# Editing a nanobody against a DUF503 domain-containing protein

The target was a bacterial DUF503 domain-containing protein: MVVGVMQVELFIHGAQNLKAKRAVVKSLIGRCRARFPVSCAEVGHRDLWQRTTIGFTIVEKDEASADRILQKVIVELERSSLAEIIRQDMELIHY

The starting nanobody, numbered sequentially along its chain, was: EVQLVESGGGLVQPGGSLRLSCAASGFEFDEYTFSWVRQAPGKGLEWVATIFAGPDDPDYVDSVKGRFTISRDNAKKSLYLQMNSLRAEDTAVYYCAANPVYSGGRLSSSRYRGQGTLVTVSS

Here is the predicted structure of the unmutated complex.
Amino acid sequence: MVVGVMQVELFIHGAQNLKAKRAVVKSLIGRCRARFPVSCAEVGHRDLWQRTTIGFTIVEKDEASADRILQKVIVELERSSLAEIIRQDMELIHY
Amino acid sequence: EVQLVESGGGLVQPGGSLRLSCAASGFEFDEYTFSWVRQAPGKGLEWVATIFAGPDDPDYVDSVKGRFTISRDNAKKSLYLQMNSLRAEDTAVYYCAANPVYSGGRLSSSRYRGQGTLVTVSS
Repeated sequence: MVVGVMQVELFIHGAQNLKAKRAVVKSLIGRCRARFPVSCAEVGHRDLWQRTTIGFTIVEKDEASADRILQKVIVELERSSLAEIIRQDMELIHY
Repeated sequence: EVQLVESGGGLVQPGGSLRLSCAASGFEFDEYTFSWVRQAPGKGLEWVATIFAGPDDPDYVDSVKGRFTISRDNAKKSLYLQMNSLRAEDTAVYYCAANPVYSGGRLSSSRYRGQGTLVTVSS
């Protein structure tokens, strides 16, 4: 089995206070949880208005399956148009 | 060094067609997922379409489904967007963007985006 771990750092253009930023983060996490078999949470930049890091984990049968789902998670973040992806970090771990 | 260069923009009448190109260099083209995004005057970035490195079908924002086709030519290291039945609301600067696919070890990558090409749809 494969465990997928991914972090995505995002820039939130329209956030003018921390409350507005947190609403965007909650929306992004909700969208991903609803569509994909992932666990996710905000894991960095919690105190910044326009920055967030969201972490993701998934269990799959092989690397190809895990990678395909995590790439679709990246697309879901993009299609929201709520935030811009700055960087991604990913590792797939065999057990 | 990663470089993405968009071209093919211009002025076109409503109902017309344009084909945008994105030439890519400085990385293994086959190992990337590519997207088109656009920015209308005075507005934020809008995701338009994505084409995956793997076998999955491309994905499109609802407003362009049936009118736009994203494609890639790995031999020419180029990404394309065929835009048909253009409307005034398609007026924007169009950017190509790239994200790497996992290829082993620990992947760490910035998102890459070109300088854009202007599409104006006006009667």

All structures and binding outcomes here are in silico predictions from a model of the interface, not measurements.

## Step 1: Phe52Tyr, Asp57Glu and Leu107Val

The predicted affinity of the Phe52Tyr, Asp57Glu and Leu107Val variant was higher than that of the starting design, and it became the incumbent. In CDR2, Phe52 had lain against target Gln71, Lys72 and Val75. Tyr52 stayed against Lys72 and Val75, while position 57 made no lasting contact as either acid. In CDR3, Val107 kept the backbone hydrogen bond to target Met90 but lost leucine's packing there. Binder Asp56 and Tyr102 gained packing against target Arg68 and Glu63, respectively. No single edit could be credited.

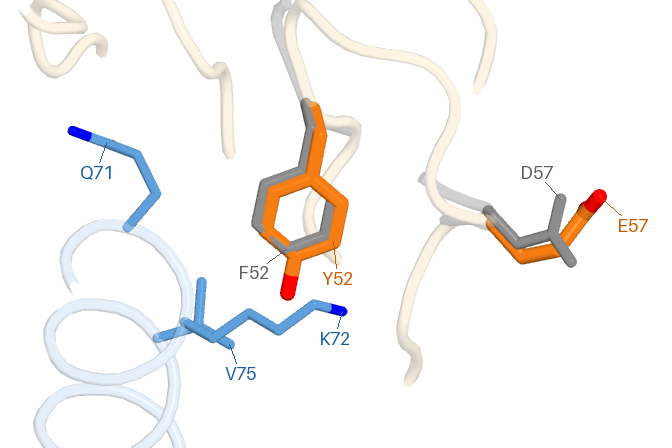
Phe52Tyr and Asp57Glu, with old side chains gray, new ones orange, and target Gln71, Lys72 and Val75 blue. Each close-up shows one of several predicted models, with close polar atoms joined by dashes; a bond that most other predictions lack is treated as absent in the text.

## Step 2: Asn99Leu

Under Asn99Leu, interaction with the target was predicted to be disfavoured, so the incumbent stayed. This CDR3 asparagine had only grazed target Ile74, Glu78 and Gln88. Leucine settled against Gln71 and Ile74, but contacts shifted elsewhere, and binder Pro100 lost its backbone hydrogen bond to target Gln71. The local packing may have come at its neighbours' expense.

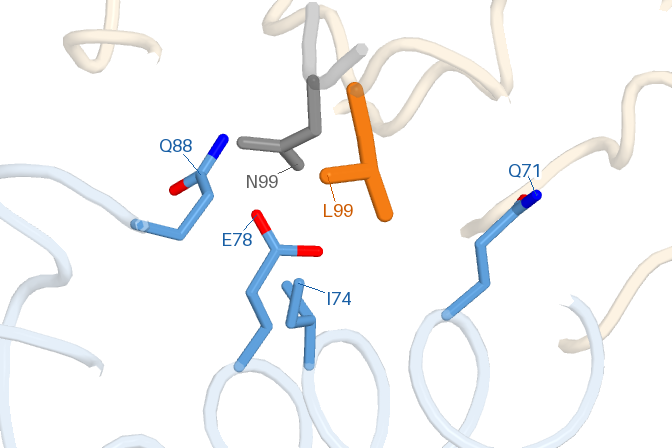
Asn99Leu with target Gln71, Ile74, Glu78 and Gln88.

## Step 3: Pro100Gly

With Pro100Gly, modelled binding appeared diminished. The CDR3 proline had rested on target Gln88 and hydrogen-bonded through its backbone to Gln71, which glycine merely brushed. Binder Tyr102 also lost its hold on target Asp67 and Met90, suggesting that glycine loosened a loop that proline had kept in shape.

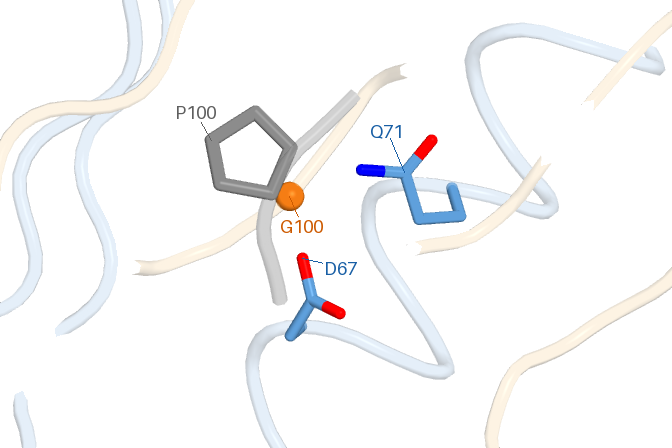
Pro100Gly with target Asp67 and Gln71, the old binder superposed on the new pose.

## Step 4: Tyr102Arg

The Tyr102Arg variant was predicted to bind the target far worse. In CDR3, the tyrosine had spanned target Glu63 and Asp67 on the helix and Met90, Glu91 and Leu92 on the strand. Arginine made only glancing contact, despite the nearby acids. This patch probably suited a broad ring better than a flexible cation.

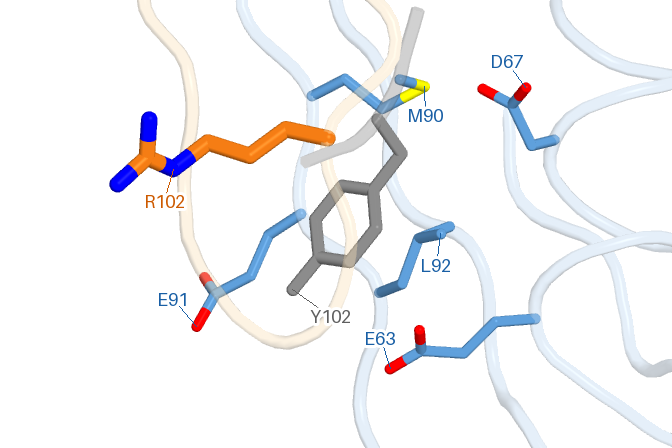
Tyr102Arg with target Glu63, Asp67, Met90, Glu91 and Leu92.

## Step 5: Pro100Leu, Val101Ile and Tyr102His

Upon Pro100Leu, Val101Ile and Tyr102His, the complex was expected to form far less readily. Leu100 made backbone hydrogen bonds to target Gln71 and Gln88, but Ile101 largely lost valine's contact with Gln71. His102 held target Met90 and Leu92 while giving up Glu63, Asp67 and Glu91. The smaller ring and the missing proline were both plausible causes, and could not be separated.

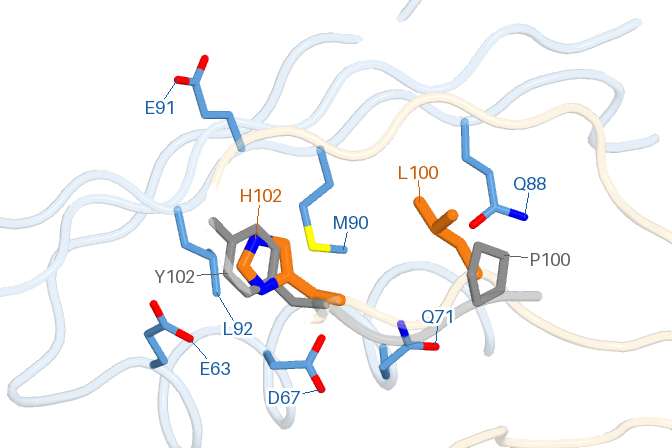
Tyr102His and Pro100Leu with target Glu63, Asp67, Gln71, Gln88, Met90, Glu91 and Leu92.

## Step 6: Tyr52Ser

Benchmarked against the incumbent, Tyr52Ser ranked far lower for predicted binding. The CDR2 ring had covered target Lys72 and Val75. With serine, the nanobody could not be placed reliably, so there were no new contacts to read. Presumably serine was too small to cover that stretch of helix.

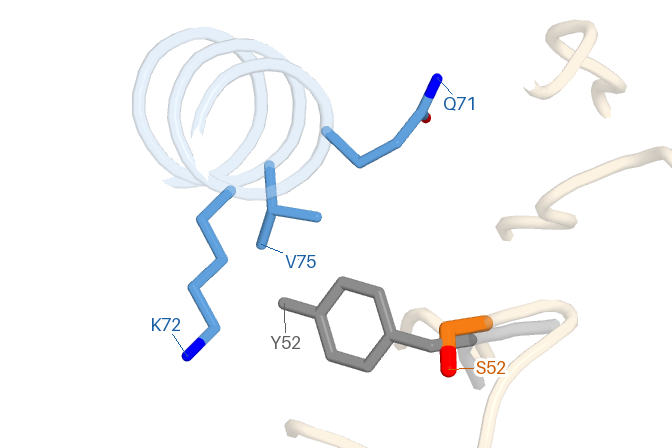
Tyr52Ser with target Gln71, Lys72 and Val75.

## Step 7: Ser35Gly

The computed affinity of the Ser35Gly variant was far lower than the incumbent's. Ser35, in CDR1, had hydrogen-bonded to target Glu78, and the glycine variant gave no trustworthy complex. Either the lost hydroxyl or a more flexible backbone could have been responsible.

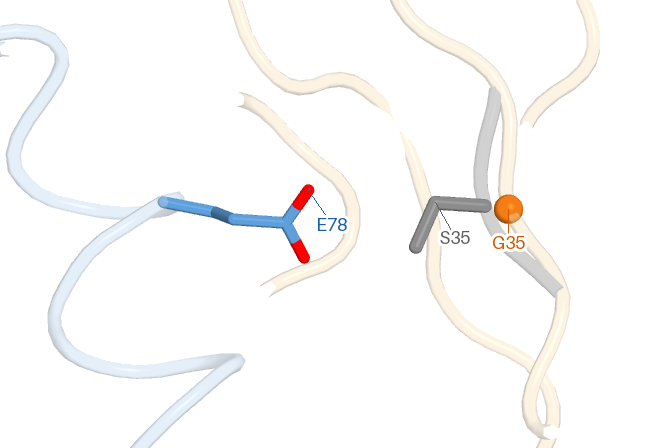
Ser35Gly with target Glu78, the variant superposed on the earlier design's pose.

## Step 8: Ser109Asp

Under Ser109Asp, the modelled interaction was strongly disfavoured. The backbone hydrogen bond from this CDR3 position to target Gln88 survived, and binder Arg106 replaced Tyr102 against target Glu91. Those changes hardly explained so large a drop. A charge may have been costly to accommodate where the two backbones paired.

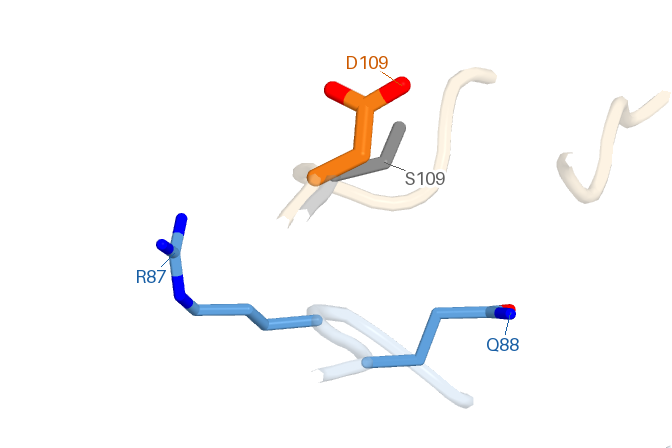
Ser109Asp with target Arg87 and Gln88.

## Step 9: Ser35Thr

In the presence of Ser35Thr, predicted binding appeared essentially unaffected, and the incumbent kept its serine. Threonine only skimmed target Glu78, without serine's hydrogen bond. That bond therefore seemed dispensable, and glycine's failure more likely reflected the lack of a side chain to support the local structure.

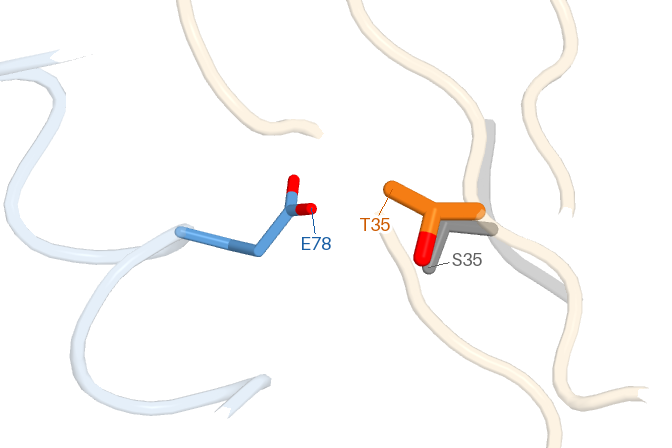
Ser35Thr with target Glu78.

## Step 10: Tyr52Arg

As for Tyr52Arg, it was predicted to bind far worse. Tyrosine's contacts with target Lys72 and Val75 gave way to a complex too uncertain to interpret. Repulsion from Lys72 may have contributed, but since serine had also failed, the simpler reading was that this site preferred an aromatic ring.

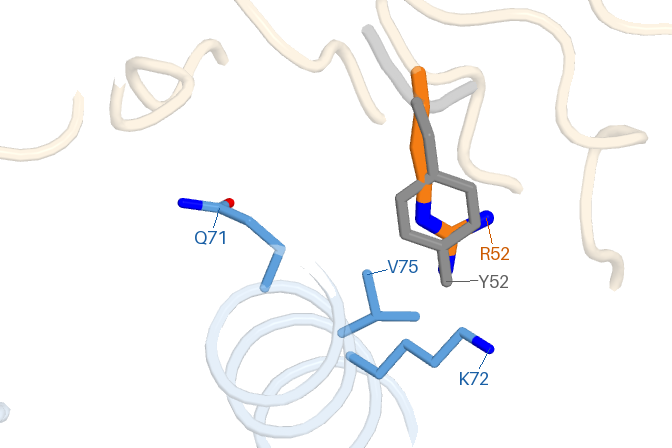
Tyr52Arg with target Gln71, Lys72 and Val75.

## Step 11: Thr33Leu, Pro55Phe and Asn99Leu

Upon Thr33Leu, Pro55Phe and Asn99Leu, the complex was expected to form about as readily, so the incumbent stood. Leu33 in CDR1 leaned on target Gln71, and Leu99 on Ile74 and Gln88, firming up marginal contacts. Phe55 in CDR2 reached target Arg68, Gln71, Lys72 and Val75, where proline had made no consistent contact.

Binder Tyr52, however, left Lys72 and Val75 and hydrogen-bonded to target Asp67, as though one ring had displaced the other. Since Asn99Leu alone had been unfavourable, gains and losses may have cancelled.

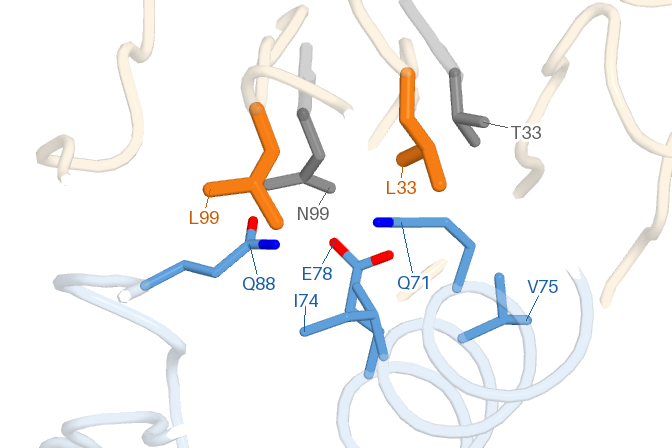
Asn99Leu and Thr33Leu with target Gln71, Ile74, Val75, Glu78 and Gln88.

## Step 12: Ser35Gly, Asp59Leu and Asn99Glu

Against the incumbent, the Ser35Gly, Asp59Leu and Asn99Glu variant ranked far lower for computed binding. Beforehand, Ser35 had bonded to target Glu78, Asn99 had lain near that same acid, and Asp59 in CDR2 had just reached target Val75. Afterwards, no dependable binding mode emerged. Ser35Gly had done this alone, so little could be learned about the other edits.

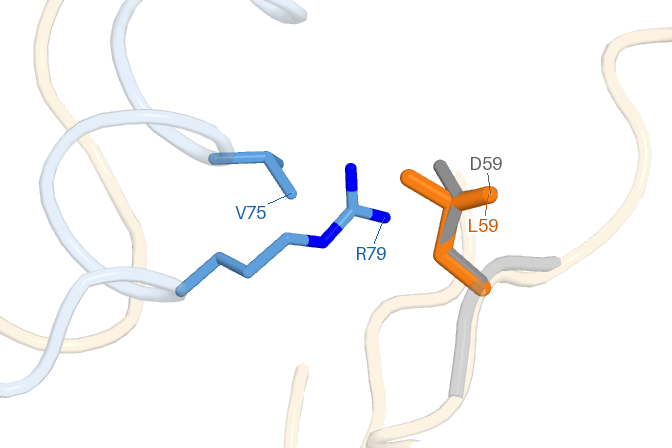
Asp59Leu with target Val75 and Arg79, the variant superposed on the earlier design's pose.

## Step 13: Pro100Ser

The Pro100Ser variant's predicted affinity was lower than the incumbent's. Serine kept the backbone hydrogen bond to target Gln71 but not the packing against Gln88. Binder Val101 slipped off target Gln71, and Tyr102 off Asp67. As with glycine, the disturbance spread along CDR3, consistent with proline bracing the loop.

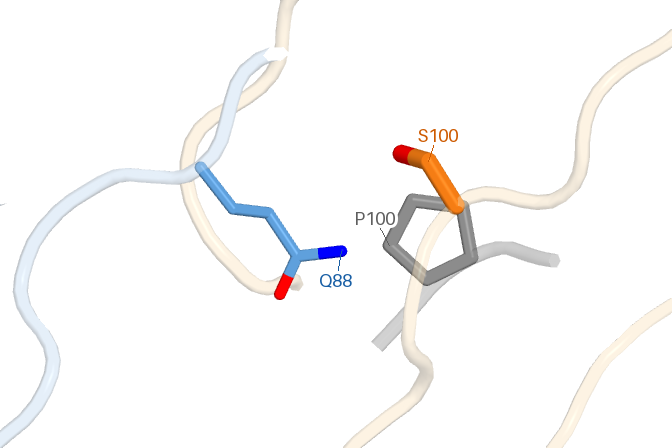
Pro100Ser with target Gln88.

## Step 14: Arg111Lys

Under Arg111Lys, interaction with the target was computed to be disfavoured. Lysine preserved this CDR3 residue's salt bridge to target Glu78, but lost the packing against Ile85 and Ile86 and the backbone hydrogen bond to Ile86. Charge alone was apparently insufficient. Arginine's reach and flat guanidinium may have let it engage helix and strand together.

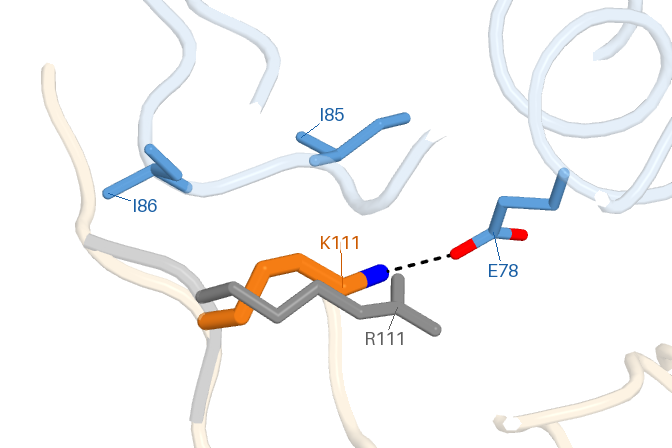
Arg111Lys with target Glu78, Ile85 and Ile86.

## Step 15: Thr33Leu

With Thr33Leu alone, modelled binding appeared greatly enhanced, and the variant became the incumbent. Threonine had scarcely reached target Gln71, whereas leucine nestled against Gln71, Ile74 and Val75. Binder Ala53 gained a backbone hydrogen bond to target Gln71, and Asn99 now packed against target Ile74 and hydrogen-bonded to Glu78.

Covering the helix's hydrophobic patch probably outweighed the contacts lost by binder Trp47, Pro100 and Tyr102. In step 11, the accompanying edits had apparently masked this benefit.

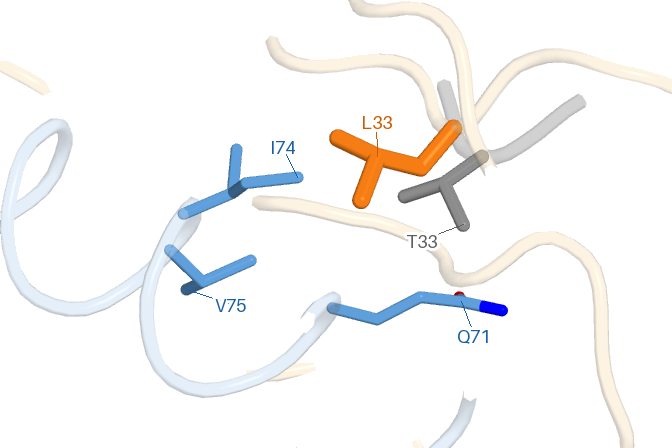
Thr33Leu with target Gln71, Ile74 and Val75.

## Step 16: Ser109Phe

The Ser109Phe variant was predicted to bind worse than the new incumbent. The backbone hydrogen bond to target Gln88 persisted, but the ring found no partner. Binder Tyr102 regained target Glu63 and Asp67, while Leu33 lost target Val75 and the new hydrogen bonds from Ala53 and Asn99 disappeared. Together with the aspartate result, this suggested that position 109 suited a small, neutral residue.

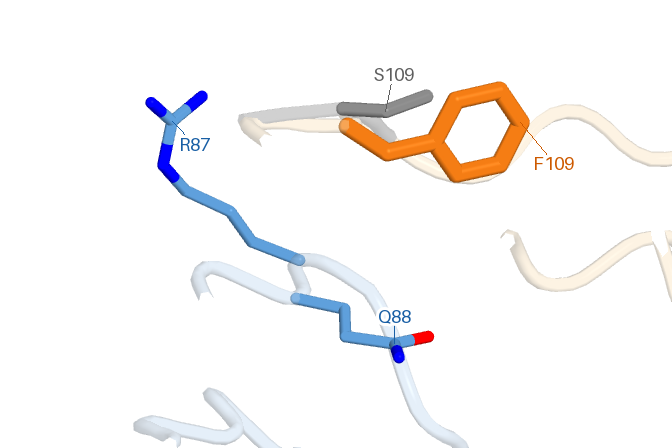
Ser109Phe with target Arg87 and Gln88.

## What this target wants from a binder

The best design came from step 15, carried Thr33Leu, Phe52Tyr, Asp57Glu and Leu107Val, and was predicted to bind far better than the start, with a confidently modelled interface.

Its sequence was: EVQLVESGGGLVQPGGSLRLSCAASGFEFDEYLFSWVRQAPGKGLEWVATIYAGPDEPDYVDSVKGRFTISRDNAKKSLYLQMNSLRAEDTAVYYCAANPVYSGGRVSSSRYRGQGTLVTVSS

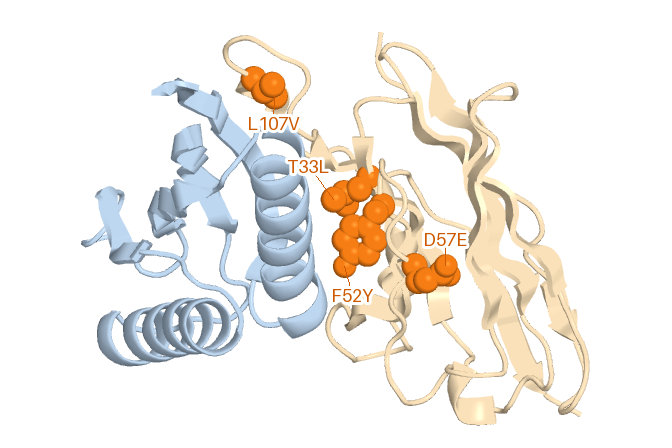
The final complex, with the target pale blue, the binder pale orange and side chains that differ from the start as orange spheres.

Against the target helix, from Gln71 to Val75, the predictions favoured hydrophobic cover: leucine at binder position 33, the only edit shown to help by itself, and an aromatic ring at 52. Nearby, they preferred asparagine to leucine at 99 and accepted serine or threonine at 35.

Along the target strand, binder residues 107, 109 and 111 paired backbone to backbone with Met90, Gln88 and Ile86. Here the predictions favoured proline at 100, tyrosine at 102 over target Met90 to Leu92, a small neutral serine at 109, and arginine at 111, which formed salt bridges to target Glu78 and Glu84. Framework Trp47 and Arg113 also contacted the target but were never varied.

The predictions argued against glycine at 35, replacing the proline at 100, losing the ring at 52 or 102, an acid or a bulky ring at 109, and even the conservative lysine at 111. Added packing seemed to help only when it also suited the neighbouring residues.